The target was Hcp, the tube protein of the type VI secretion system, from Gammaproteobacteria.

Target sequence: MSLPAYMYLYDENGQLIKGSCMALDREGAIEIMNSSYGVYQNTCRNTGKLMGSREHNAFTLHKEIDKTSPYFAVAVCQSKRLQKAVIHYYDINEAGIEYEIYRITLTSIVIMSVNASHAYIPGSRTPGMMENILISYSGIEWFYIEGNIKYDDDWSRPVGYNQQKK

Starting nanobody, numbered sequentially along the chain: QVQLVESGGALVQPGGSLRLSCAASGFTGIDLDMRWYRQAPGKEREWVATIFMDNDLTAYEDSVKGRFTISRDDARNTVYLQMNSLKPEDTAVYYCAKRVFDRSRRRDKTSWGQGTQVTVSS

The two are predicted to dock like this:
Amino acid sequence: MSLPAYMYLYDENGQLIKGSCMALDREGAIEIMNSSYGVYQNTCRNTGKLMGSREHNAFTLHKEIDKTSPYFAVAVCQSKRLQKAVIHYYDINEAGIEYEIYRITLTSIVIMSVNASHAYIPGSRTPGMMENILISYSGIEWFYIEGNIKYDDDWSRPVGYNQQKK
Amino acid sequence: QVQLVESGGALVQPGGSLRLSCAASGFTGIDLDMRWYRQAPGKEREWVATIFMDNDLTAYEDSVKGRFTISRDDARNTVYLQMNSLKPEDTAVYYCAKRVFDRSRRRDKTSWGQGTQVTVSS
């Protein structure tokens, strides 16, 4: 059984863009129904050799239309650079208790696109108004909670941050 | 056992300021966040502010934004709520809460303090 993700989004001044979530421990978050991101290394398919630096896919999310939707639209139209987004992911243990398993921090953010959609499905409990949002970022931190394991990548820096290519 | 001790609640006039403290002890596991809630007589408990321990980011309920500031002192394992421009509607018992990941049970555990009374009246 999957759970929503919860995002805390911080504007160009470092102020929270408050979401609609009122759940205990998750208040002020933007509830995310779907998300995806990735990093890959360009290699030549025929030789396996590196063809450039690593690349990061845009962070993609799907959410219900709510009070934050106008802010996202304005952020695109005005090319705003937001400070951070922190996305919290949850899992359920064997006793049926929710726990935070994973956290993603995106830094120096631009909202690349907002695409709203509406669907009326008679008898469905699925929300009728949804939006898909693409987020560009210059930095990312991955945090696996249980192991206290953190890594980060800031791709505004040269490849091999502490070392030049040998 | 996690123990949380709030202090600093008092009677204050409208427009005044108070600083609440929440000292935490006895916790094991990964420190996730600390939060303030308040409960006025006859009302549901409501969220006031959150501070995330991994990055110091904060979040505030709309009615307190700009007036209240949550902060922390790691050396003392203490979180503060600085309350400025206090209004009669801020009258409530203020509770702190701490969320910690319990590795042995693979779950989040939220612990609550006893509360501290804040009264704003002339």

All structures and changes in binding were computed predictions, and none was checked by experiment.

The D56G variant was predicted to bind Hcp far less tightly than the starting design. Asp56, in the binder's CDR2, had no steady contact with the target, yet with glycine there the complex could not be modelled reliably. The contacts did not explain the loss, and the edit was set aside.

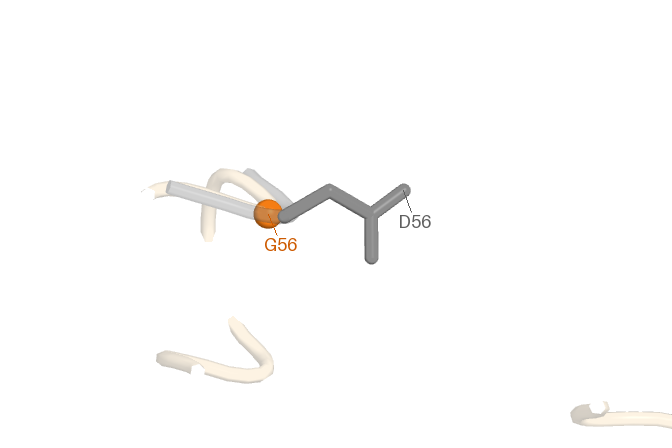
D56G laid onto the earlier pose, with the old side chain gray and the new residue orange; target residues, otherwise blue, are too distant to be drawn. Each close-up shows one of several predicted models, with close polar atoms joined by dashes; only those that persist from model to model count as bonds in the text.

T58E gave a much worse predicted binder than the starting design. Thr58 in CDR2 had used its backbone to hydrogen-bond with target Tyr10, whereas the glutamate only grazed target Gln164. The binder shifted, and its Arg106 lost contact with target Tyr99. The longer, charged side chain may have disturbed the alignment that the backbone bond required.

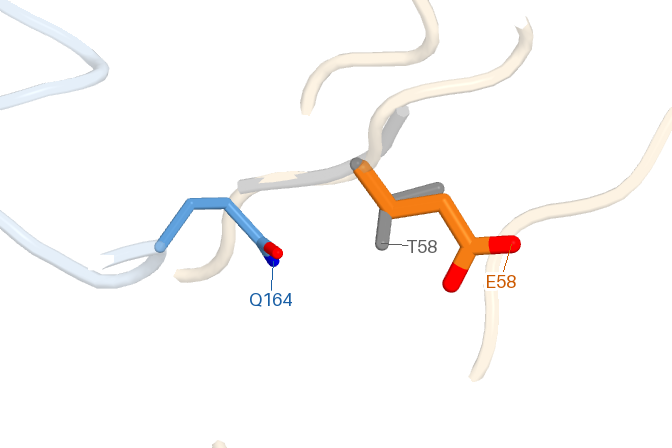
T58E near target Gln164, with the old binder laid onto the new pose.

Following R35T, the complex was computed to be far less stable than the starting one. Arg35 in CDR1 had lain against target Asp25 and formed a salt bridge with it. Threonine, short and neutral, presumably could replace neither the reach nor the charge, and no dependable binding mode emerged.

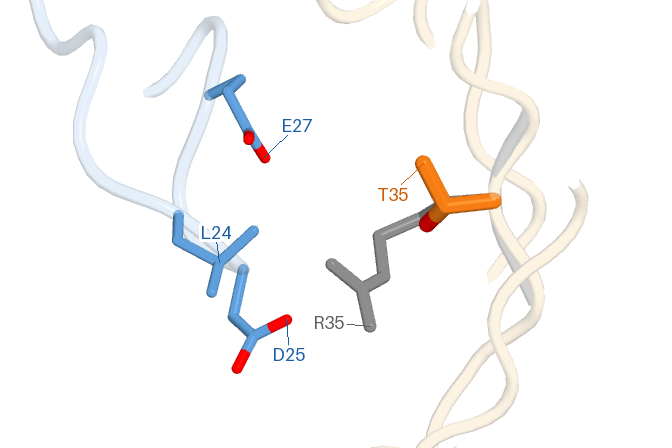
R35T laid onto the earlier pose, beside target Leu24, Asp25 and Glu27.

After L32K/D108T, the binder was expected to bind much more loosely than the starting design. Leu32 in CDR1 had rested on target Ile145, while Asp108 in CDR3 had contacted target Tyr99 and hydrogen-bonded to the backbone of target Glu100. The variant could not be placed with confidence. Either adding charge at a hydrophobic contact or removing the carboxylate could have been responsible.

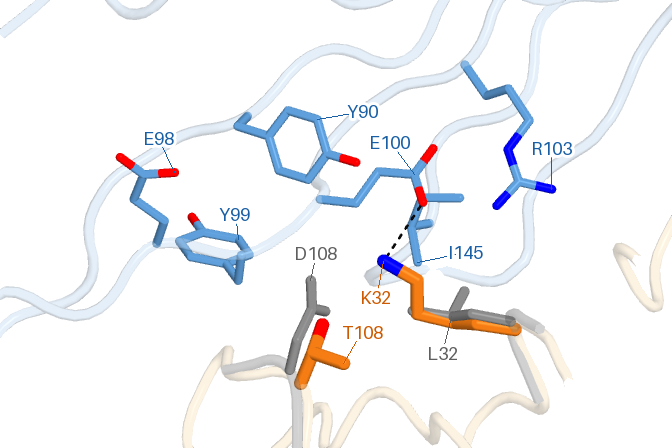
L32K/D108T with target Tyr99, Glu100, Arg103 and Ile145.

Predicted affinity following F101M turned out higher than that of the starting design. Phe101 in CDR3 had packed against target Tyr99, Ile145 and Glu146, and methionine kept the contacts with Tyr99 and Glu146. Elsewhere, binder Trp47 gained a contact with target Lys18, and binder Asp54 stopped packing against target Arg103 but kept their salt bridge. A flexible, unbranched side chain may have fitted this surface more easily than a rigid ring, although the contacts gave no clear reason for the gain. F101M was carried forward as the best design so far.

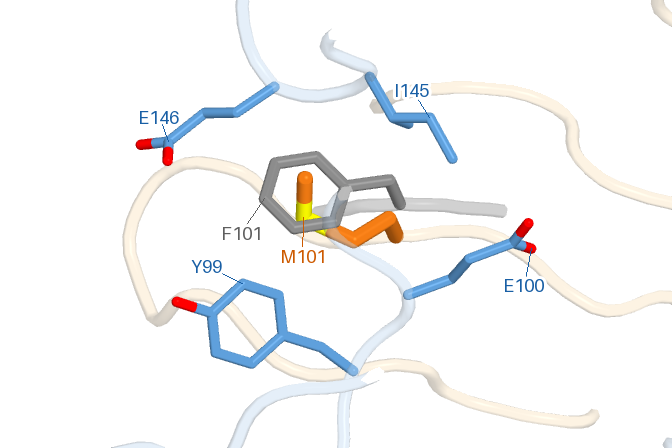
F101M among target Tyr99, Glu100, Ile145 and Glu146.

The F52L/D108G variant was predicted to hold the target far less tightly than the F101M design. Phe52 in CDR2 had met the rings of target Tyr8 and His88. Binder Asp108 had lain along target Glu98, Tyr99 and Glu100, making two hydrogen bonds to that strand's backbone. Leucine lacks an aromatic face, and glycine removes a side chain while loosening the loop, so either might explain why no credible complex was obtained.

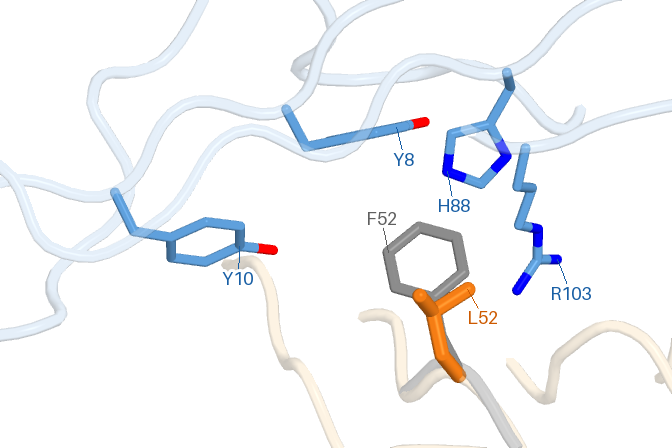
F52L laid onto the earlier pose, facing target Tyr8, Tyr10, His88 and Arg103.

D54Q made for a much worse binder, by prediction, than the best design so far. Asp54 in CDR2 had touched target Phe143 and formed a salt bridge with target Arg103, despite the like charge of target Glu141 nearby. With neutral glutamine, the binder's position became uncertain. The salt bridge was probably worth more than any relief from repulsion.

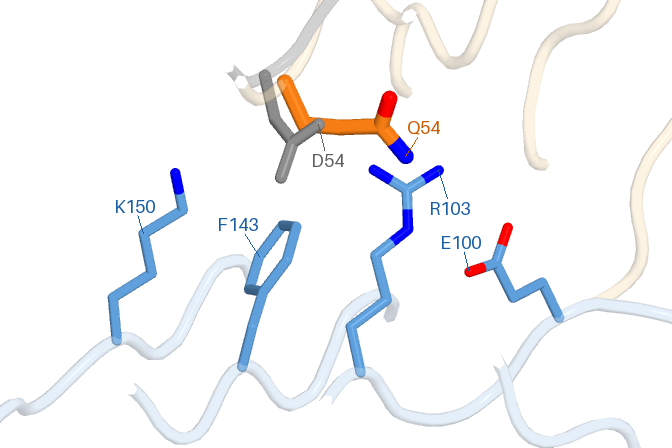
D54Q laid onto the earlier pose, near target Glu100, Arg103, Phe143 and Lys150.

Following R106F, the modelled complex was far less stable than with the best design so far. Arg106 in CDR3 had packed against target Tyr99 and Glu146, its backbone hydrogen-bonded to target Asn93. Phenylalanine gave no reliable binding mode, suggesting that a flexible, positive side chain suited the neighbourhood of the glutamate better than a hydrophobic ring.

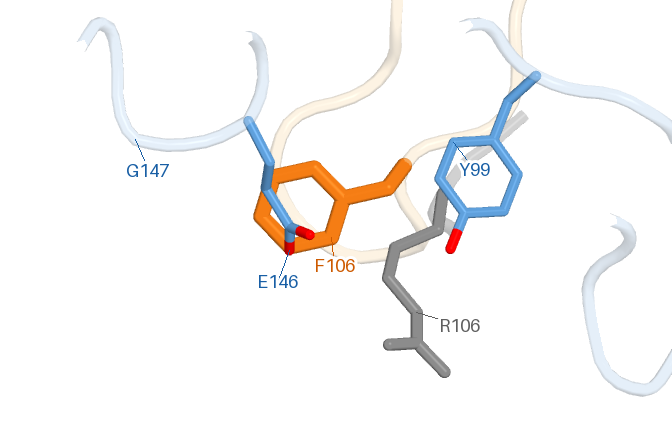
R106F laid onto the earlier pose, beside target Tyr99, Glu146 and Gly147.

After L57T, the nanobody was expected to bind much more loosely than the best design so far. Leu57 in CDR2 had packed against target Tyr10 and Lys84. Threonine still touched the tyrosine and hydrogen-bonded to the lysine, but the pose shifted, separating binder Leu32 from target Ile145 and binder Trp47 from target Lys18. The new hydrogen bond apparently did not repay the lost packing.

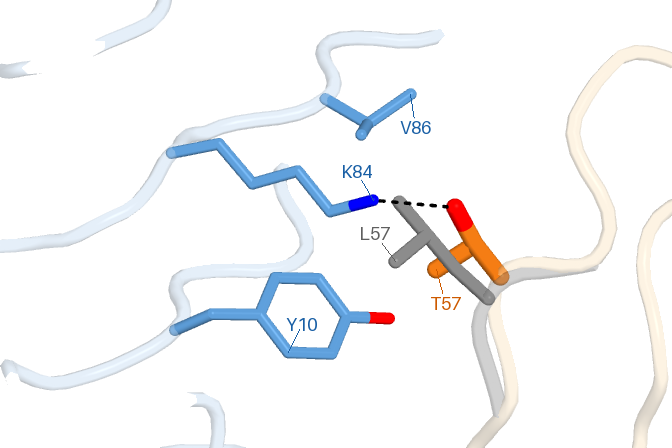
L57T with target Tyr10, Lys84 and Val86.

Computed affinity following R35V/R106N fell far below that of the best design so far. The binder adopted a different pose. Its Val35 met target Trp155 and Ser156 instead of Asp25, while its Asn106 touched target Leu134 and made a backbone hydrogen bond with target Ala58, in place of the contacts with Asn93, Tyr99 and Glu146. Removing two positive charges that had faced acidic residues plausibly undermined the original arrangement.

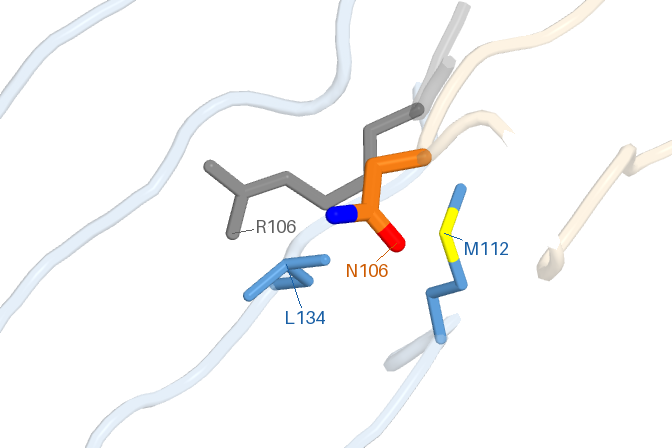
R106N near target Met112 and Leu134, with the old binder laid onto the new pose.

The R35S/A59F variant was predicted to bind far less tightly than the best design so far. Serine removed the charge that had paired with target Asp25, and phenylalanine added bulk where Ala59 of CDR2 had only brushed target Tyr8 and Leu16. No trustworthy pose resulted. The lost salt bridge could have been enough, so the effect of the ring remained unknown.

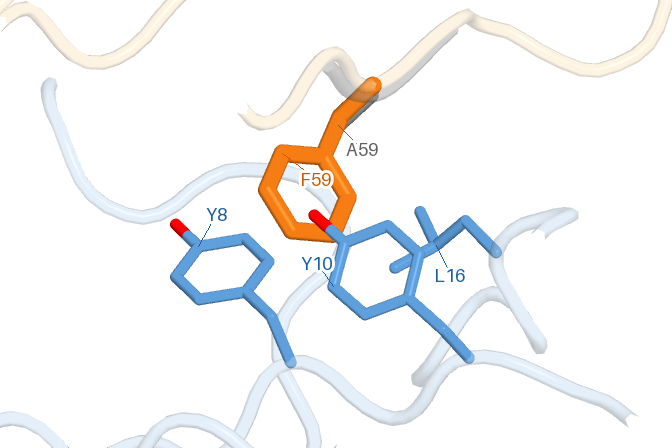
A59F laid onto the earlier pose, next to target Tyr8, Tyr10 and Leu16.

D108H yielded a much poorer predicted binder than the best design so far. The binder's Asp108 had fitted against target Tyr99, its compact carboxylate well suited to accepting a hydrogen bond from the backbone of target Glu100. Histidine left the complex poorly defined, probably because its ring could not reproduce that geometry. This single edit showed that the position was sensitive by itself.

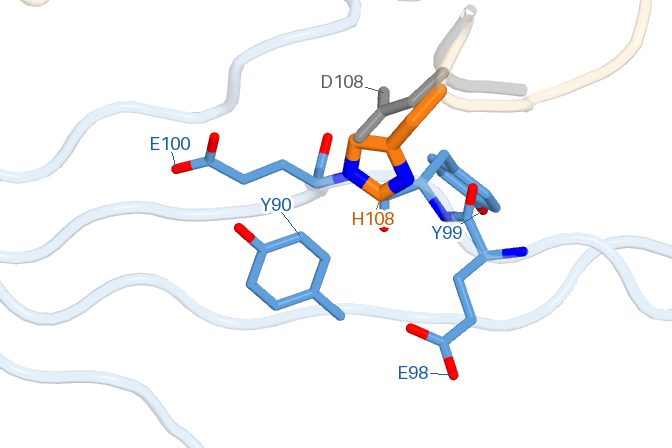
D108H laid onto the earlier pose, beside target Tyr90, Glu98, Tyr99 and Glu100.

Following L32V/L57Y, the complex was computed to be much less stable than with the best design so far. Valine shortened the side chain that had reached target Ile145, while tyrosine enlarged the one lying against target Tyr10 and Lys84. The binder could not be positioned reliably, perhaps because of a gap at the first site, crowding at the second, or both.

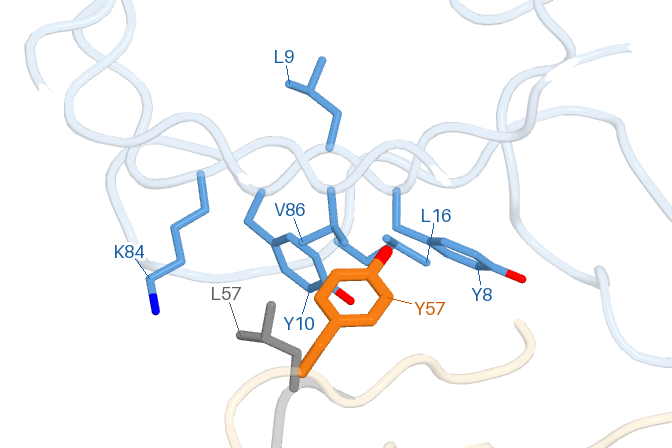
L57Y laid onto the earlier pose, among target Tyr8, Tyr10, Lys84 and Val86.

After F52L/L57A, binding was expected to be far looser than for the best design so far. Both edits trimmed hydrophobic side chains in CDR2, which together had covered target Tyr8, His88, Tyr10 and Lys84. No convincing complex was found. Poorer coverage of these target strands was a likely cause, though the two contributions could not be separated.

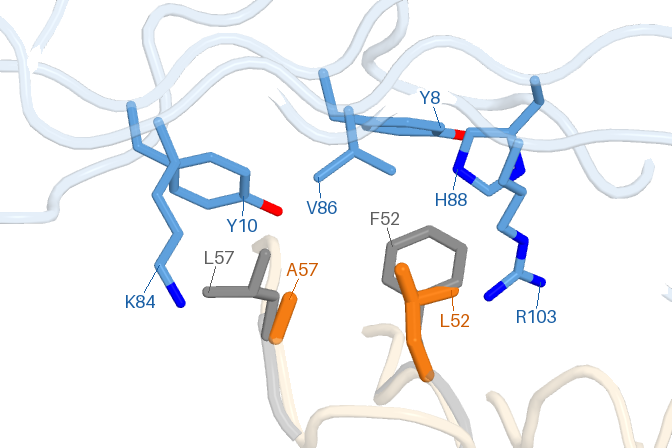
F52L/L57A laid onto the earlier pose, over target Tyr8, Tyr10, Lys84 and His88.

Predicted affinity following R35L/L57F came out much lower than that of the best design so far. Leucine offered target Asp25 no charge, and phenylalanine put a rigid ring where binder Leu57 had met target Tyr10 and Lys84. The binding mode was unresolved. Since losing Arg35 had been costly alone, the result said little about Phe57.

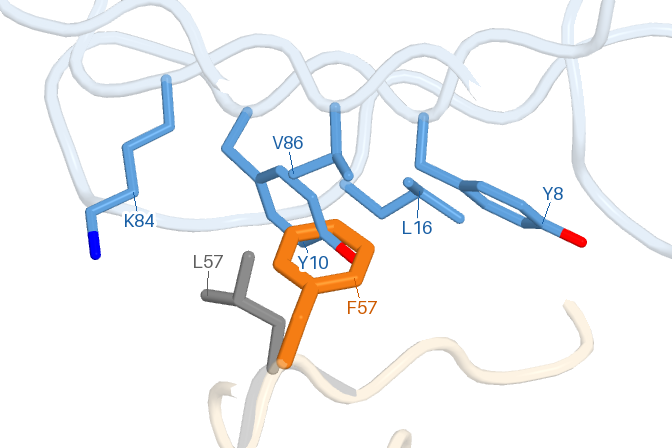
L57F laid onto the earlier pose, near target Tyr8, Tyr10, Lys84 and Val86.

The L32I variant was predicted to bind Hcp far less tightly than the best design so far. Binder Leu32 had contacted target Ile145, and although isoleucine is equally large and similarly hydrophobic, it gave no dependable pose. Branching closer to the backbone may have spoiled the fit or altered CDR1, but that one contact hardly explained so large a loss.

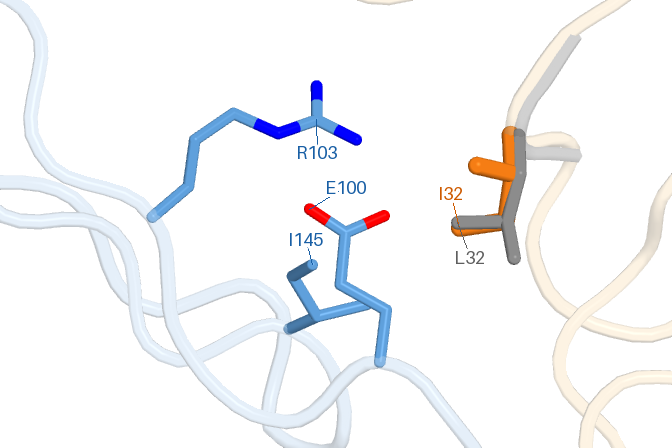
L32I with target Glu100, Arg103 and Ile145.

D56G/R106K gave a better predicted binder than the best design so far. Binder Gly56, like the aspartate before it, had no steady target contact. Binder Lys106 kept the backbone hydrogen bond to target Asn93 and the packing against target Tyr99 and Glu146. It also formed a salt bridge with Glu146, which arginine had made in the starting design but not after F101M. Binder Ile30 exchanged contact with target Glu146 for Asn148, and binder Lys65 lost a hydrogen bond to the backbone of target Leu16.

The salt bridge may have helped, but neither edit was tried alone in this background. D56G had been strongly unfavorable in the starting design, so its effect may have depended on the surrounding sequence. Both edits were carried forward alongside F101M.

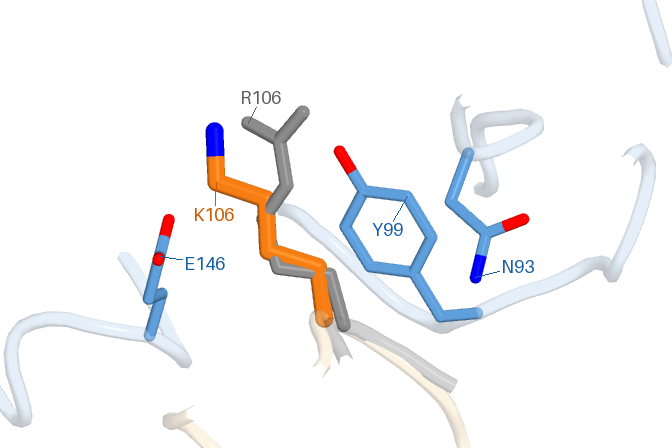
R106K with target Asn93, Tyr99 and Glu146.

Following D54P/D108P, the modelled complex was far less stable than with the D56G/F101M/R106K design. The edits removed the carboxylates that had bound target Arg103 and the backbone of target Glu100, and no reliable pose remained. Proline also restricts the backbone and lacks an amide hydrogen, so either loop might have been distorted. Neither edit was kept.

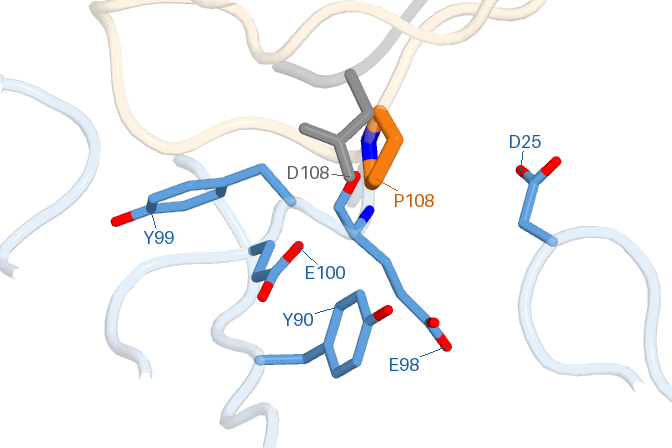
D108P laid onto the earlier pose, near target Asp25, Glu98, Tyr99 and Glu100.

The best design overall was D56G/F101M/R106K. It was predicted to bind far better than the starting nanobody, and its interface was modelled with confidence.

Final sequence: QVQLVESGGALVQPGGSLRLSCAASGFTGIDLDMRWYRQAPGKEREWVATIFMDNGLTAYEDSVKGRFTISRDDARNTVYLQMNSLKPEDTAVYYCAKRVMDRSRKRDKTSWGQGTQVTVSS

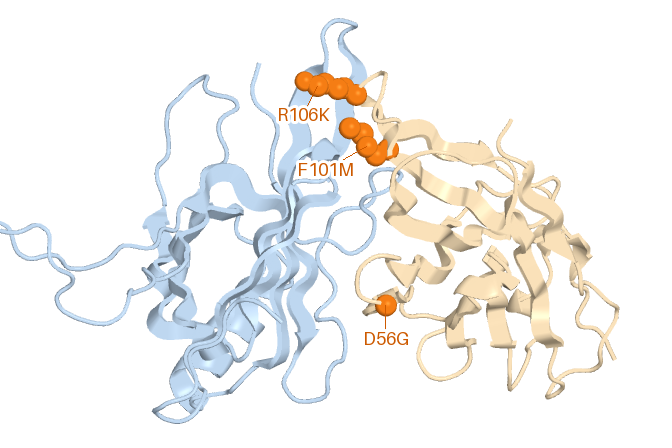
The whole final complex, with Hcp pale blue, the binder pale orange and the side chains that differ from the start as orange spheres.

The predictions favored a binder that met the polar groups of Hcp with well-matched partners: Arg35 for target Asp25, Asp54 for target Arg103, and Asp108 for the backbone of target Glu100. Near target Tyr99 and Glu146, they favored flexible CDR3 side chains, with methionine at 101 and a positive residue at 106, where lysine did best in combination with Gly56. They also favored closely fitted packing, with binder Leu32 on target Ile145, binder Leu57 and the Thr58 backbone on target Tyr10, and binder Phe52 on target Tyr8 and His88, although Phe52 was changed only in paired edits. The binder's framework residues Tyr37, Trp47 and Trp112 covered the target loop bearing Leu24, Glu27 and Gly28, but were never varied.

The changes to avoid, by these predictions, were removing the charge at binder positions 35, 54, 106 or 108, placing glutamate at 58, and reshaping the leucines at 32 and 57. Even isoleucine at 32, or a threonine that added a hydrogen bond at 57, was computed to weaken binding greatly.